The target was a ParB-like partition protein from Actinomycetes, possibly a single domain of it: MLSAGHARALLSLEDPEAQDRLATRIVAEGLSVRAVEEIVAMGEEGPRRTPPRGPRATSPALHKLAARLSDQFDTRVKVDMGRSKGKITVEFASIEDLERIVAVMTASETASSPG

The starting binder was an antibody Fv: VH: QVQLQQSDAELVKPGASVKISCKASGYTFTVYRIHWVKQKPEQGLEWIGYISLDSGFTKYNEKFKGKATLTADKSSSTAYMQLNSLTSEDSAVYFCKMEDPGYWGQGTTLTVSS VL: DIVMTQSQKFMSTSLGNRVSVTCKASQNVLRFVAWFQQKPGQSPKTLIYSASKRYSGVPDRFTGSGSGTDFTLTINNVQSEDLAEYFCQQLLRAPYTFGGGTKLEIK

The predicted pose of the binder on its target:
Amino acid sequence: MLSAGHARALLSLEDPEAQDRLATRIVAEGLSVRAVEEIVAMGEEGPRRTPPRGPRATSPALHKLAARLSDQFDTRVKVDMGRSKGKITVEFASIEDLERIVAVMTASETASSPG
Amino acid sequence: QVQLQQSDAELVKPGASVKISCKASGYTFTVYRIHWVKQKPEQGLEWIGYISLDSGFTKYNEKFKGKATLTADKSSSTAYMQLNSLTSEDSAVYFCKMEDPGYWGQGTTLTVSS
Amino acid sequence: DIVMTQSQKFMSTSLGNRVSVTCKASQNVLRFVAWFQQKPGQSPKTLIYSASKRYSGVPDRFTGSGSGTDFTLTINNVQSEDLAEYFCQQLLRAPYTFGGGTKLEIK
């Protein structure tokens, strides 16, 4: 059963399909209002394509790309495609880890332009 | 003070499996990544892989794919390493290590003996 | 895989001396090297990260230097508690390989 607090959190989502997915999840998993607010704040049920419709970018292809990038950066990389834009999320464990990831990114750019 | 507490030493037969645990505890810190390292007596250290306690994401040294399986229980802040199809080459001390801060567990000695 | 080589397996010194432990990477690892101390019968302890930054609580007499492929851990004013094995590790690219170790003995 959904509470008024759940309803208020769901209304902050602009995508009706994201609202439906999260509402179903709340009932199935027994999520608290606070848990729902955190999910909405992280954007996990925010605007994104559901389902993928593009002829080139399928869910299996995006998973393979995310796996390849995860191997390249030795960390979790997520690739999400929405209707109007996509997101690449690269996780880092510390500031040192972030600096390492950035160095790998810039080393690839430097290597492609050998002086 | 954050501590990594590993499970007790194991004596097992060839062909068996073992599951070593690594529990993080301490005041206020949330442990994100746990690395696993192998040390054979009088030998160097080998990196096995890591697991992210938040997501369960794993990265393995190719040498240990199929040998080691890393899992985690986020609610108890515990990482696990399962070693399969054990042989005498798997006899070693196994450490878990936090990535940041860089604290090490006390080690778990595994002895594989017929 | 990036191979980390510590060419000296054993080193001997006296109290108060300065010693340097070296580590060479088979590829450029930038500054992403850590140093560890392992005393007999104990777990390793992190000393240095990012080639030259001391981990909290590590005495000033431990210094790290180098970048690229050549790295050095220097112990000034060696103390009796520094009897240990010292390892480098590269942290740029998985697998995060370790050097073979250098055992420091104190006469």
């Amino acid at each position: 059963m959904l509470s008024a607090g759940h309803a208020r959190a769901l209304l902050s989502l602009e995508d009706p399909e994201a609202q439906d997915r999260l509402a179903t999840r709340i009932v199935a998993e027994g999520l608290s209002v606070r848990a729902v607010e955190e999910i909405v704040a992280m954007g996990e049920e925010g605007p994104r394509r559901t389902p993928p419709r593009g002829p080139r970018a399928t869910s299996p292809a995006l998973h393979k790309l995310a796996a390849r990038l995860s191997d390249q950066f030795d960390t979790r990389v997520k690739v999400d495609m929405g209707r109007s834009k996509g997101k690449i999320t690269v996780e880092f464990a510390s500031i040192e880890d972030l600096e390492r990831i950035v160095a790998v990114m810039t080393a690839s750019e430097t290597a492609s332009s050998p002086g | 003070q954050v501590q990594l507490q590993q499970s007790d030493a194991e004596l097992v037969k060839p062909g068996a499996s073992v599951k070593i645990s690594c529990k993080a505890s301490g005041y206020t810190f949330t442990v994100y990544r746990i690395h696993w390292v192998k040390q054979k007596p009088e030998q160097g250290l080998e990196w096995i892989g890591y697991i992210s306690l938040d997501s369960g994401f794993t990265k393995y040294n190719e040498k240990f794919k199929g040998k080691a399986t890393l899992t985690a229980d986020k609610s108890s802040s515990t990482a696990y390493m399962q070693l399969n199809s054990l042989t005498s080459e798997d006899s070693a001390v196994y450490f878990c290590k936090m990535e940041d801060p860089g604290y090490w567990g006390q080690g778990t000695t595994l002895t594989v003996s017929s | 895989d990036i191979v980390m080589t510590q060419s000296q397996k054993f080193m001997s010194t006296s109290l108060g001396n300065r010693v340097s432990v070296t580590c060479k990477a088979s590829q450029n690892v930038l500054r992403f090297v850590a140093w560890f101390q392992q005393k007999p019968g104990q777990s390793p302890k992190t000393l240095i990260y990012s080639a030259s930054k001391r981990y909290s609580g590590v005495p000033d007499r431990f210094t790290g230097s180098g970048s690229g492929t050549d790295f050095t851990l220097t112990i000034n004013n060696v103390q009796s508690e520094d009897l240990a094995e010292y390892f480098c590790q590269q942290l740029l690219r998985a697998p995060y390989t370790f050097g073979g170790g250098t055992k420091l003995e104190i006469k």

The site combined helical residues of the target (S70, D71, E96, D97, E99, R100, A103 and V104) with two loop stretches, D74 to R76 and E91 to S94. It was largely acidic, with R76 and R100 supplying positive charge. Binder residues are marked VH or VL below, and unmarked residues belong to the target. Numbering runs sequentially along each chain, not by an antibody scheme. All structures and outcomes here came from a prediction model, so real binding may differ.

The first candidate paired VH F57->R with VL F32->Y. VH F57, in CDR-H2, had rested against target S70, T75 and R76, and VL F32, in CDR-L1, against E99, R100 and A103. The pair brought a large loss in predicted affinity, and the model could not place the binder reliably. An arginine beside R76 may have been repelled, though either substitution could have been responsible.

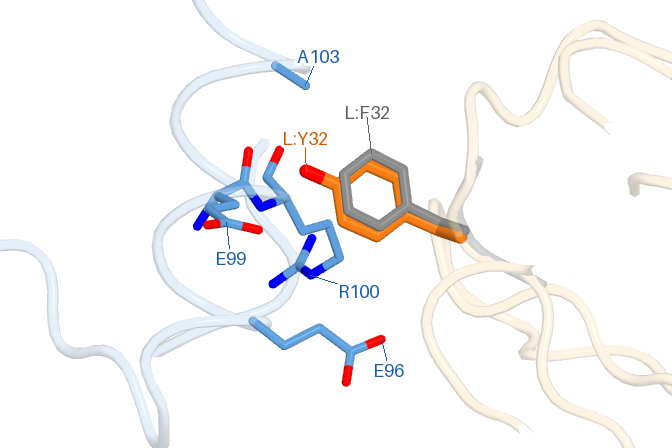
VL F32->Y near target E96, E99, R100 and A103, with the variant laid onto the earlier pose, the old side chain gray, the new one orange and the target's residues blue. Each close-up shows one of several predicted models, with close polar atoms joined by dashes; the description keeps to bonds found in a majority of the models.

Next came VH V31->N and VL R31->K. The valine had no stable contact, while the arginine formed a salt bridge with target E99. Predicted binding was on par with that of the starting design, which remained the current lead. The lysine kept the bridge, suggesting that either positive side chain could serve. The asparagine only grazed A93, and VH Y32 lost its packing there.

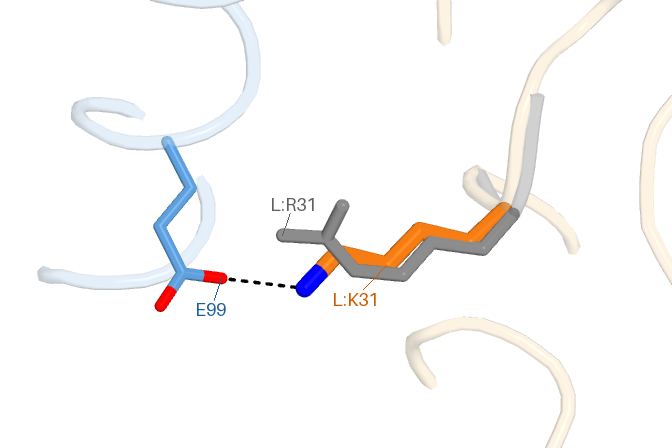
VL R31->K and target E99.

Another candidate combined VH S55->V, VH F57->L and VL A94->I. The serine had touched target R76, the phenylalanine had covered S70, T75 and R76, and the CDR-L3 alanine had packed against D74 while hydrogen bonding to it through the backbone. The computed outcome was a steep decline, with no dependable pose. Leucine may have been a poor replacement for a flat ring, or isoleucine may have crowded D74.

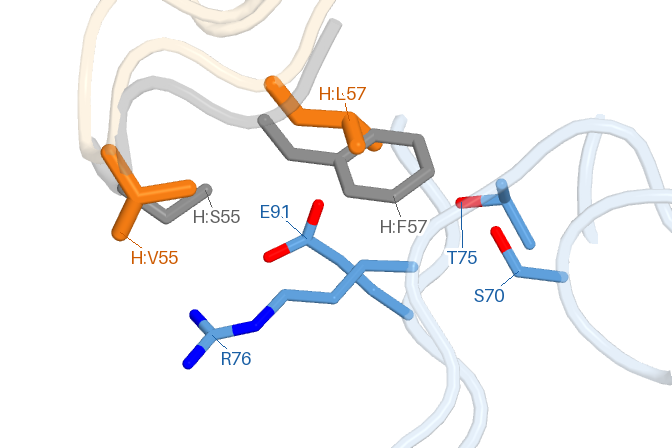
VH F57->L and VH S55->V with target S70, T75, R76 and E91.

VH R33->I was then tried with VL Y49->G. The CDR-H1 arginine had a hydrogen bond to target T75, packing against A93 and a salt bridge to D97, though it lay near the like charge of R100. The framework tyrosine leaned on E96. There was reason to expect much weaker binding, and no convincing complex emerged. Isoleucine can make neither of the arginine's polar bonds, and glycine has no side chain to offer E96, so both probably hurt.

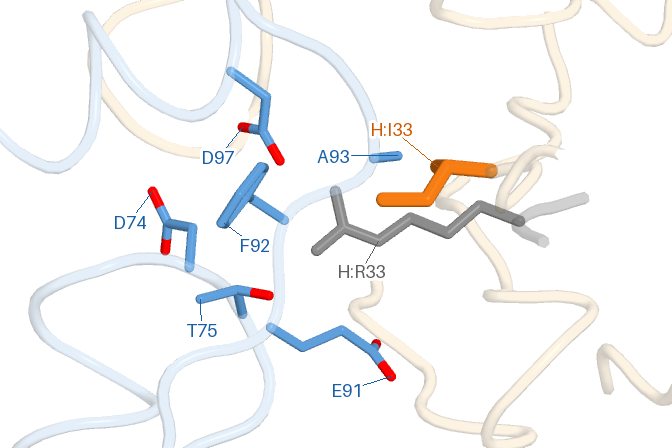
VH R33->I with target D74, T75, E91, F92, A93 and D97.

The next substitutions were VH Y50->A, VH F57->L and VH D100->H. VH Y50 had hydrogen bonded to the backbone of target D74, VH F57 lay over the neighboring T75 and R76, and VH D100, in CDR-H3, touched S94. Predicted affinity fell sharply, and the binding position was uncertain. Taking both rings out of CDR-H2 plausibly left the D74 loop unsupported, although the histidine's part was unknown.

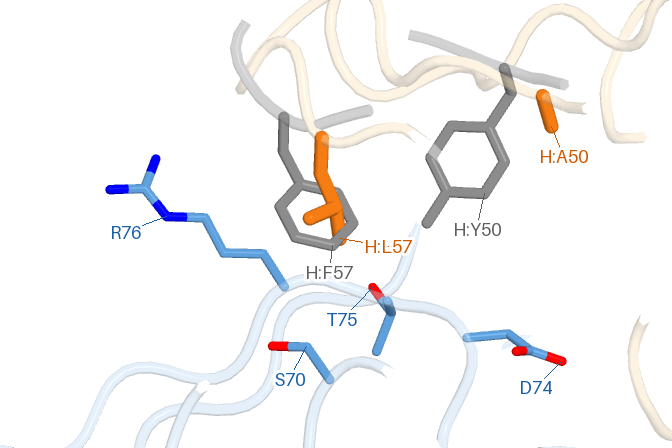
VH F57->L and VH Y50->A with target S70, D74, T75 and R76.

VH Y50->R and VH F57->N changed those same rings beside target D74 to R76, while VL R31->Y replaced the salt bridge partner of E99. Modelled binding was far worse than that of the current lead, again without a trustworthy pose. Losing aromatic surface on one side of the site and a charge pair on the other could account for it.

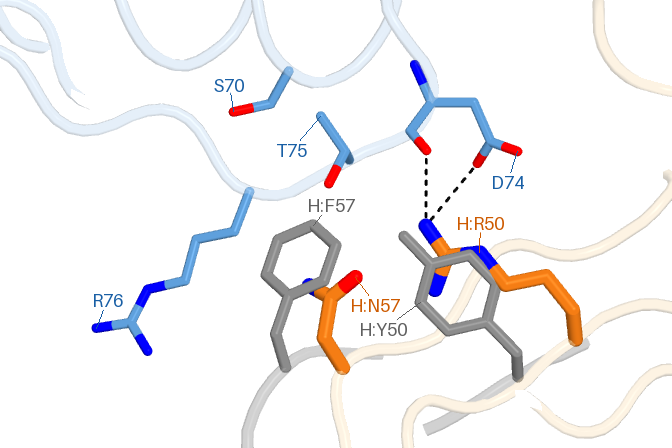
VH Y50->R and VH F57->N with target S70, D74, T75 and R76.

The following candidate carried VH Y32->V, VH F57->W and VL R31->K. VH Y32 had hydrogen bonded to target E91 and packed against A93, VH F57 covered S70, T75 and R76, and VL R31 paired with E99. The predicted outcome was an improvement, and all three substitutions went into the current lead.

The tryptophan kept the phenylalanine's contacts and also reached D74, and the lysine held on to E99. VH V32 made no lasting contact, but VH V31 now packed against A93. Since the lysine had already appeared in a neutral candidate, the broader ring was a likely contributor, though it was never tested apart from the valine.

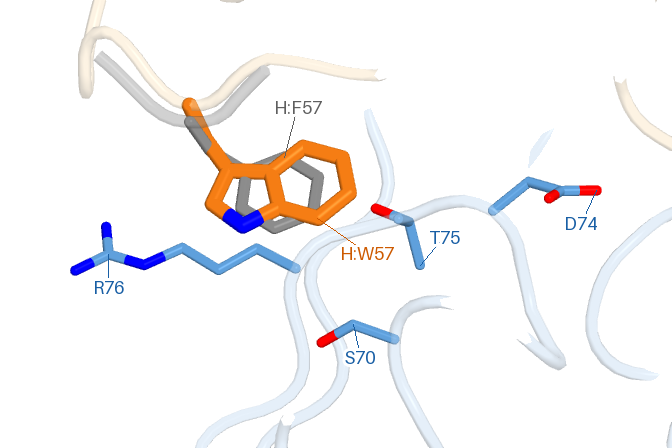
VH F57->W with target S70, D74, T75 and R76.

On this background came VL Y49->W and VL L91->F. The tyrosine had packed against target E96, and the CDR-L3 leucine only brushed R100. There was reason to expect neither stronger nor weaker binding, so the current lead stayed. The tryptophan still lay against E96 and the phenylalanine still hardly reached R100. The extra bulk apparently fitted without finding anything new to hold.

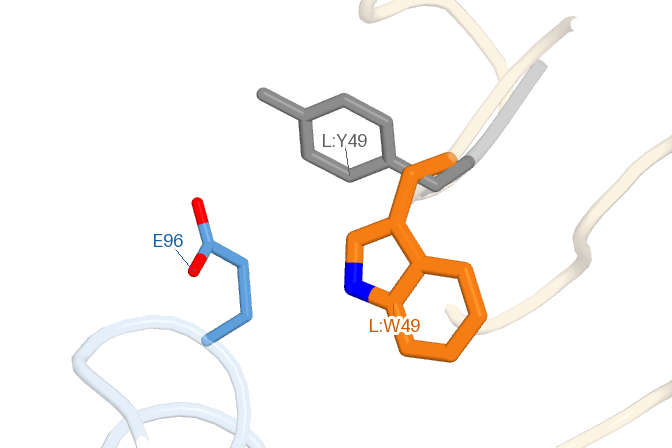
VL Y49->W and target E96.

VH S52->D, VL F32->M and VL S50->T followed. VH S52 had no regular partner, VL F32 spanned target E99, R100 and A103, and VL S50, in CDR-L2, skimmed E96. The result was a large drop in predicted affinity. The aspartate sat near the like charge of E91, and the methionine packed only against R100. The threonine hydrogen bonded to E99 and VL K53 formed a salt bridge with it, but the VL K31 bridge and the bond from the VL L92 backbone to R100 disappeared. Repulsion and poorer coverage of the helix probably outweighed the new contacts.

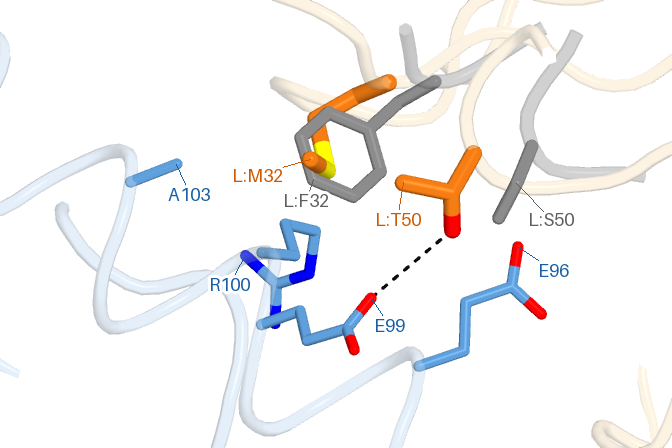
VL F32->M and VL S50->T with target E96, E99, R100 and A103.

VL F32->Y returned, this time with VL L92->E. The phenylalanine had lain along target E99, R100 and A103, and the leucine's backbone had hydrogen bonded to R100. Computed binding was much poorer than that of the current lead. The tyrosine packed against R100 and bonded to its backbone, but no longer covered E99 or A103. The glutamate lost the leucine's bond and made only glancing contact with D74, R100 and V104. An added acid near D74 may have been unwelcome, and new contacts elsewhere with E91 and E96 did not compensate.

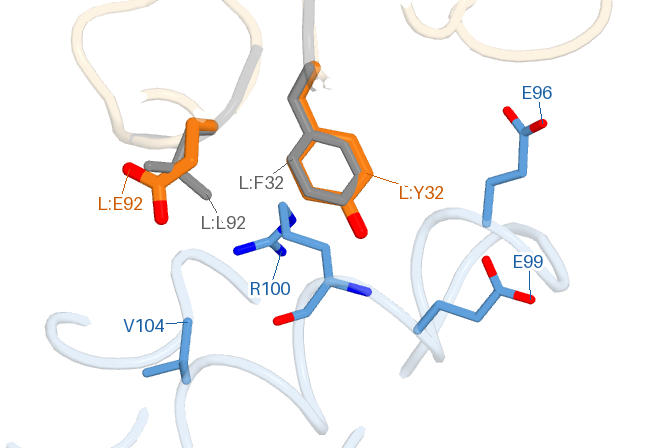
VL F32->Y and VL L92->E with target E96, E99, R100 and V104, the old binder laid onto the new pose.

Two arginines came next, VH S55->R and VL S50->R. In the current lead, the VH serine just reached target R76 and E91, and the VL serine just reached E96. The modelled outcome was a severe decline. VH R55 formed a salt bridge with E91 but sat close to R76, while VL R50 bridged to E96 and E99 as VL K31 lost its own bridge. The new charges seemed to bring repulsion and competition along with their partners.

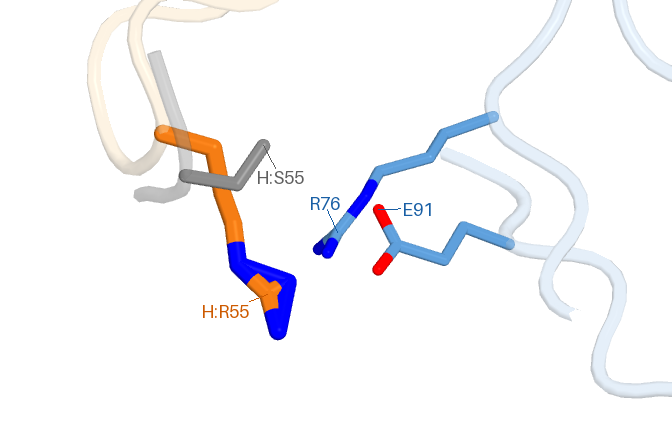
VH S55->R with target R76 and E91.

VH F29->Y was then paired with VH D100->P. The CDR-H1 phenylalanine had no consistent contact with the target, and the aspartate packed against S94. There was reason to expect stronger binding, and both substitutions joined the current lead. The tyrosine stayed off the target, the proline kept the S94 contact, and VH E99 gained packing against A93. Proline may have stiffened CDR-H3 while removing a negative charge near an acidic surface, but an indirect effect of the tyrosine could not be excluded.

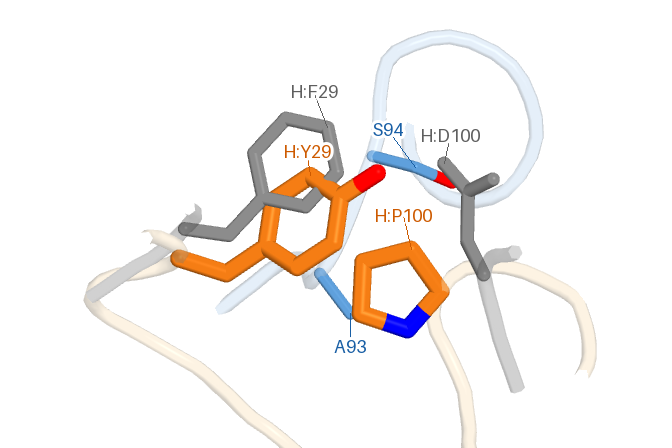
VH D100->P and VH F29->Y with target A93 and S94.

The next candidate made VL F32->L, VL S50->H and VL L91->M. The phenylalanine had covered target E99, R100 and A103, while the serine and leucine lightly touched E96 and R100, respectively. Predicted affinity dropped steeply. The histidine packed against and hydrogen bonded to both E96 and E99, and the methionine remained marginal. VL L32, however, held only R100, and the VL K31 bridge and VL L92 backbone bond were lost. As with methionine at VL 32, an aliphatic side chain seemed unable to stand in for the ring.

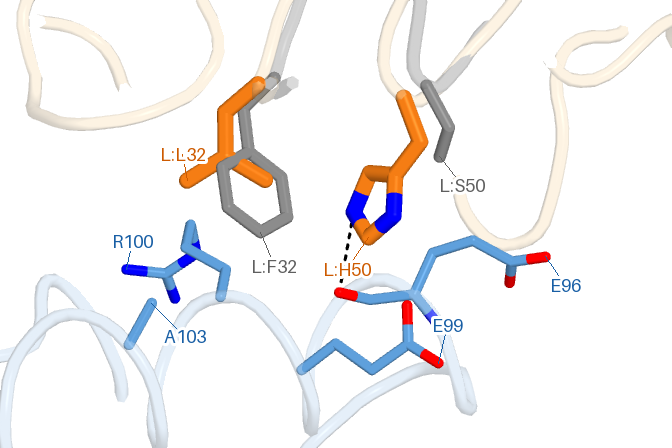
VL F32->L and VL S50->H with target E96, E99, R100 and A103.

VH K59->I was tested alongside VL F32->M. The CDR-H2 lysine had salt bridges to target D71 and D74, a hydrogen bond to the D71 backbone and packing against D74, and the phenylalanine spanned E99, R100 and A103. Expected binding was far below that of the current lead. The isoleucine kept only the D74 packing and the methionine only R100, while VH W57 lost D74 and VL K31 lost E99. Leaving two neighboring aspartates without their lysine was probably costly.

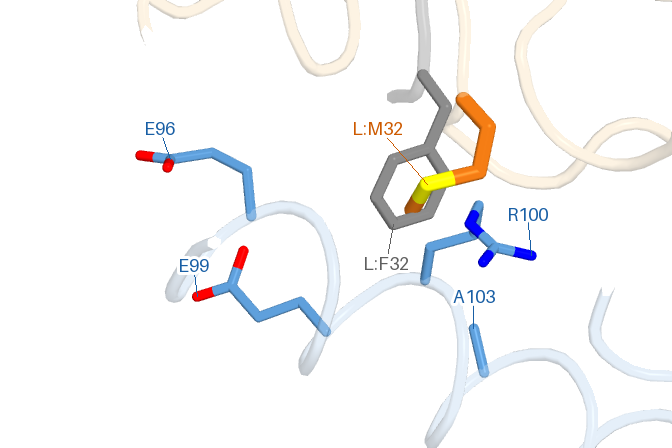
VL F32->M with target E96, E99, R100 and A103.

Then came VL F32->G and VL Y49->I, replacing the rings that lay against target E99, R100 and A103 and against E96, respectively. The computed outcome was a decline. The isoleucine still packed against E96, but the glycine had no stable contact and the VL K31 bridge broke again, hinting that the phenylalanine helped position it. Removing the side chain entirely came with a smaller loss than the other VL F32 candidates showed, so their accompanying substitutions may have mattered considerably.

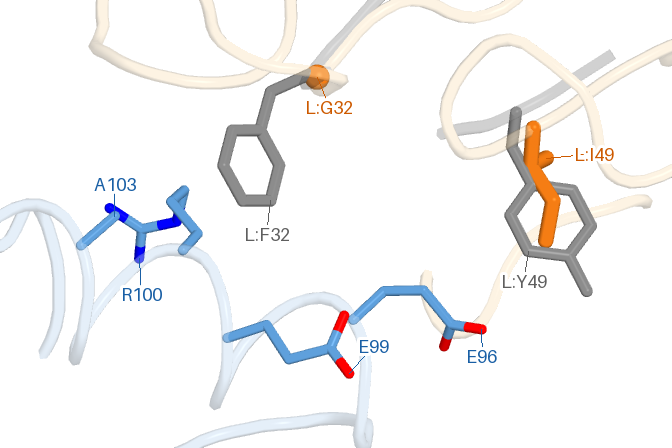
VL F32->G and VL Y49->I with target E96, E99, R100 and A103.

VH Y50->L and VL L92->Q altered two hydrogen bonding residues, the tyrosine bound to the backbone of target D74 and the leucine whose own backbone bound R100. There was reason to expect weaker binding. Both bonds vanished, with VH L50 out of steady contact and VL Q92 only grazing D74 and R100. VL F32 also slipped off A103. New salt bridges, from VH R33 to E91 and from VL R93 to D71, apparently did not repay those losses.

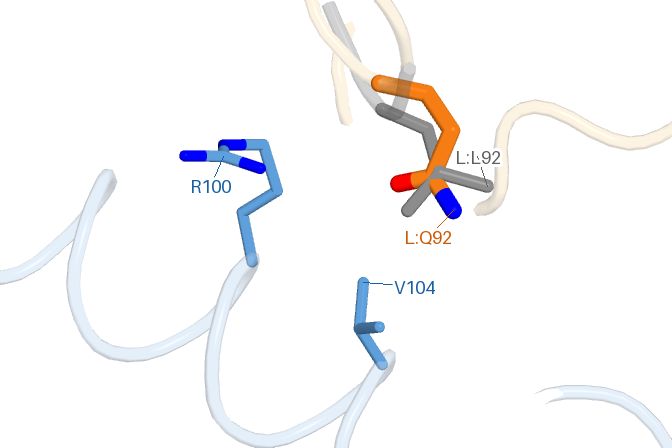
VL L92->Q with target R100 and V104.

Another set was VH R33->K, VH W57->K and VH P100->G. The arginine had engaged target T75, A93 and D97, the tryptophan covered S70 and D74 to R76, and the proline touched S94. The loss in predicted affinity was large. VH K33 preserved the arginine's contacts and added a bond to the D74 backbone, but VH K57 no longer reached D74 and the glycine scarcely met S94. The VH K59 bridge to D71 and the VL L92 bond to R100 also went. Exchanging two rigid rings for flexible residues may have loosened the whole fit.

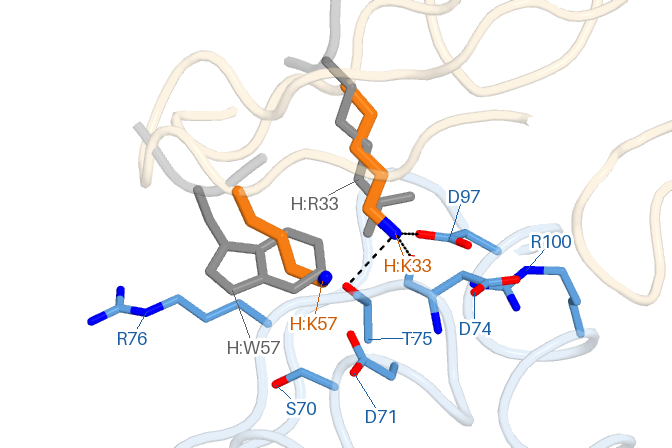
VH R33->K and VH W57->K with target S70, D71, D74, T75, R76, D97 and R100.

VH W57->Q, VL F32->D and VL S50->N changed the ring over target S70 and D74 to R76, the ring over E99, R100 and A103, and the serine at the edge of E96. Modelled binding was far worse than that of the current lead, and no reliable pose was found. Both aromatic surfaces were gone, and an aspartate near E99 may have added repulsion.

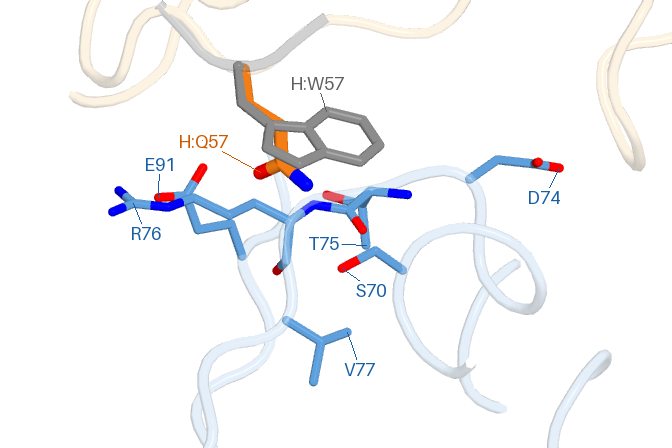
VH W57->Q with target S70, D74, T75, R76, V77 and E91, the variant laid onto the earlier pose.

The best design overall carried VH F29->Y, VH Y32->V, VH F57->W, VH D100->P and VL R31->K. It was predicted to bind better than the start, with moderate confidence in the modelled interface.

Its sequence was: VH: QVQLQQSDAELVKPGASVKISCKASGYTYTVVRIHWVKQKPEQGLEWIGYISLDSGWTKYNEKFKGKATLTADKSSSTAYMQLNSLTSEDSAVYFCKMEPPGYWGQGTTLTVSS VL: DIVMTQSQKFMSTSLGNRVSVTCKASQNVLKFVAWFQQKPGQSPKTLIYSASKRYSGVPDRFTGSGSGTDFTLTINNVQSEDLAEYFCQQLLRAPYTFGGGTKLEIK

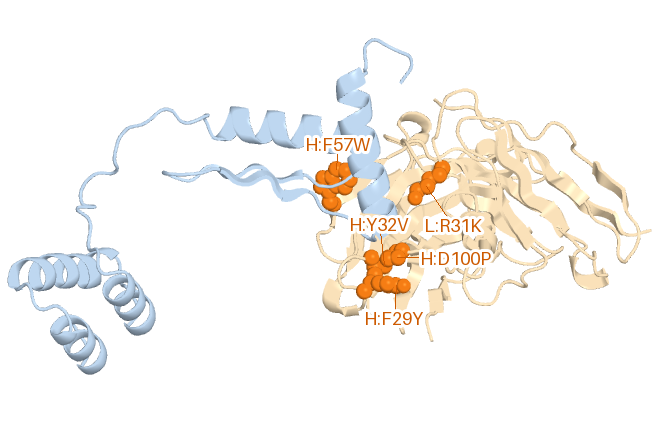
The whole final complex, with the target pale blue, the binder pale orange and the side chains that differ from the start as orange spheres.

For this target, the predictions favored an aromatic ring at each side of the site: tryptophan at VH 57 over S70 and D74 to R76, and phenylalanine at VL 32 over E99, R100 and A103. They favored positive side chains facing specific acids, with VH R33 at D97, VH K59 at D71 and D74, and lysine or arginine at VL 31 for E99. The best design also kept the bond from VH Y50 to the D74 backbone, the backbone bonds from VL L92 to R100 and VL A94 to D74, and proline at VH 100 against S94. VL 49 and VL 91 tolerated larger rings without predicted benefit.

The predictions argued against non-aromatic residues at VH 57, any tested replacement of VL F32, new acids near E91 or D74, and extra positive charge beside R76 or in competition with VL K31. Because substitutions always came in groups, these preferences remained inferences, but new polar contacts repeatedly failed to make up for disturbing the established ones.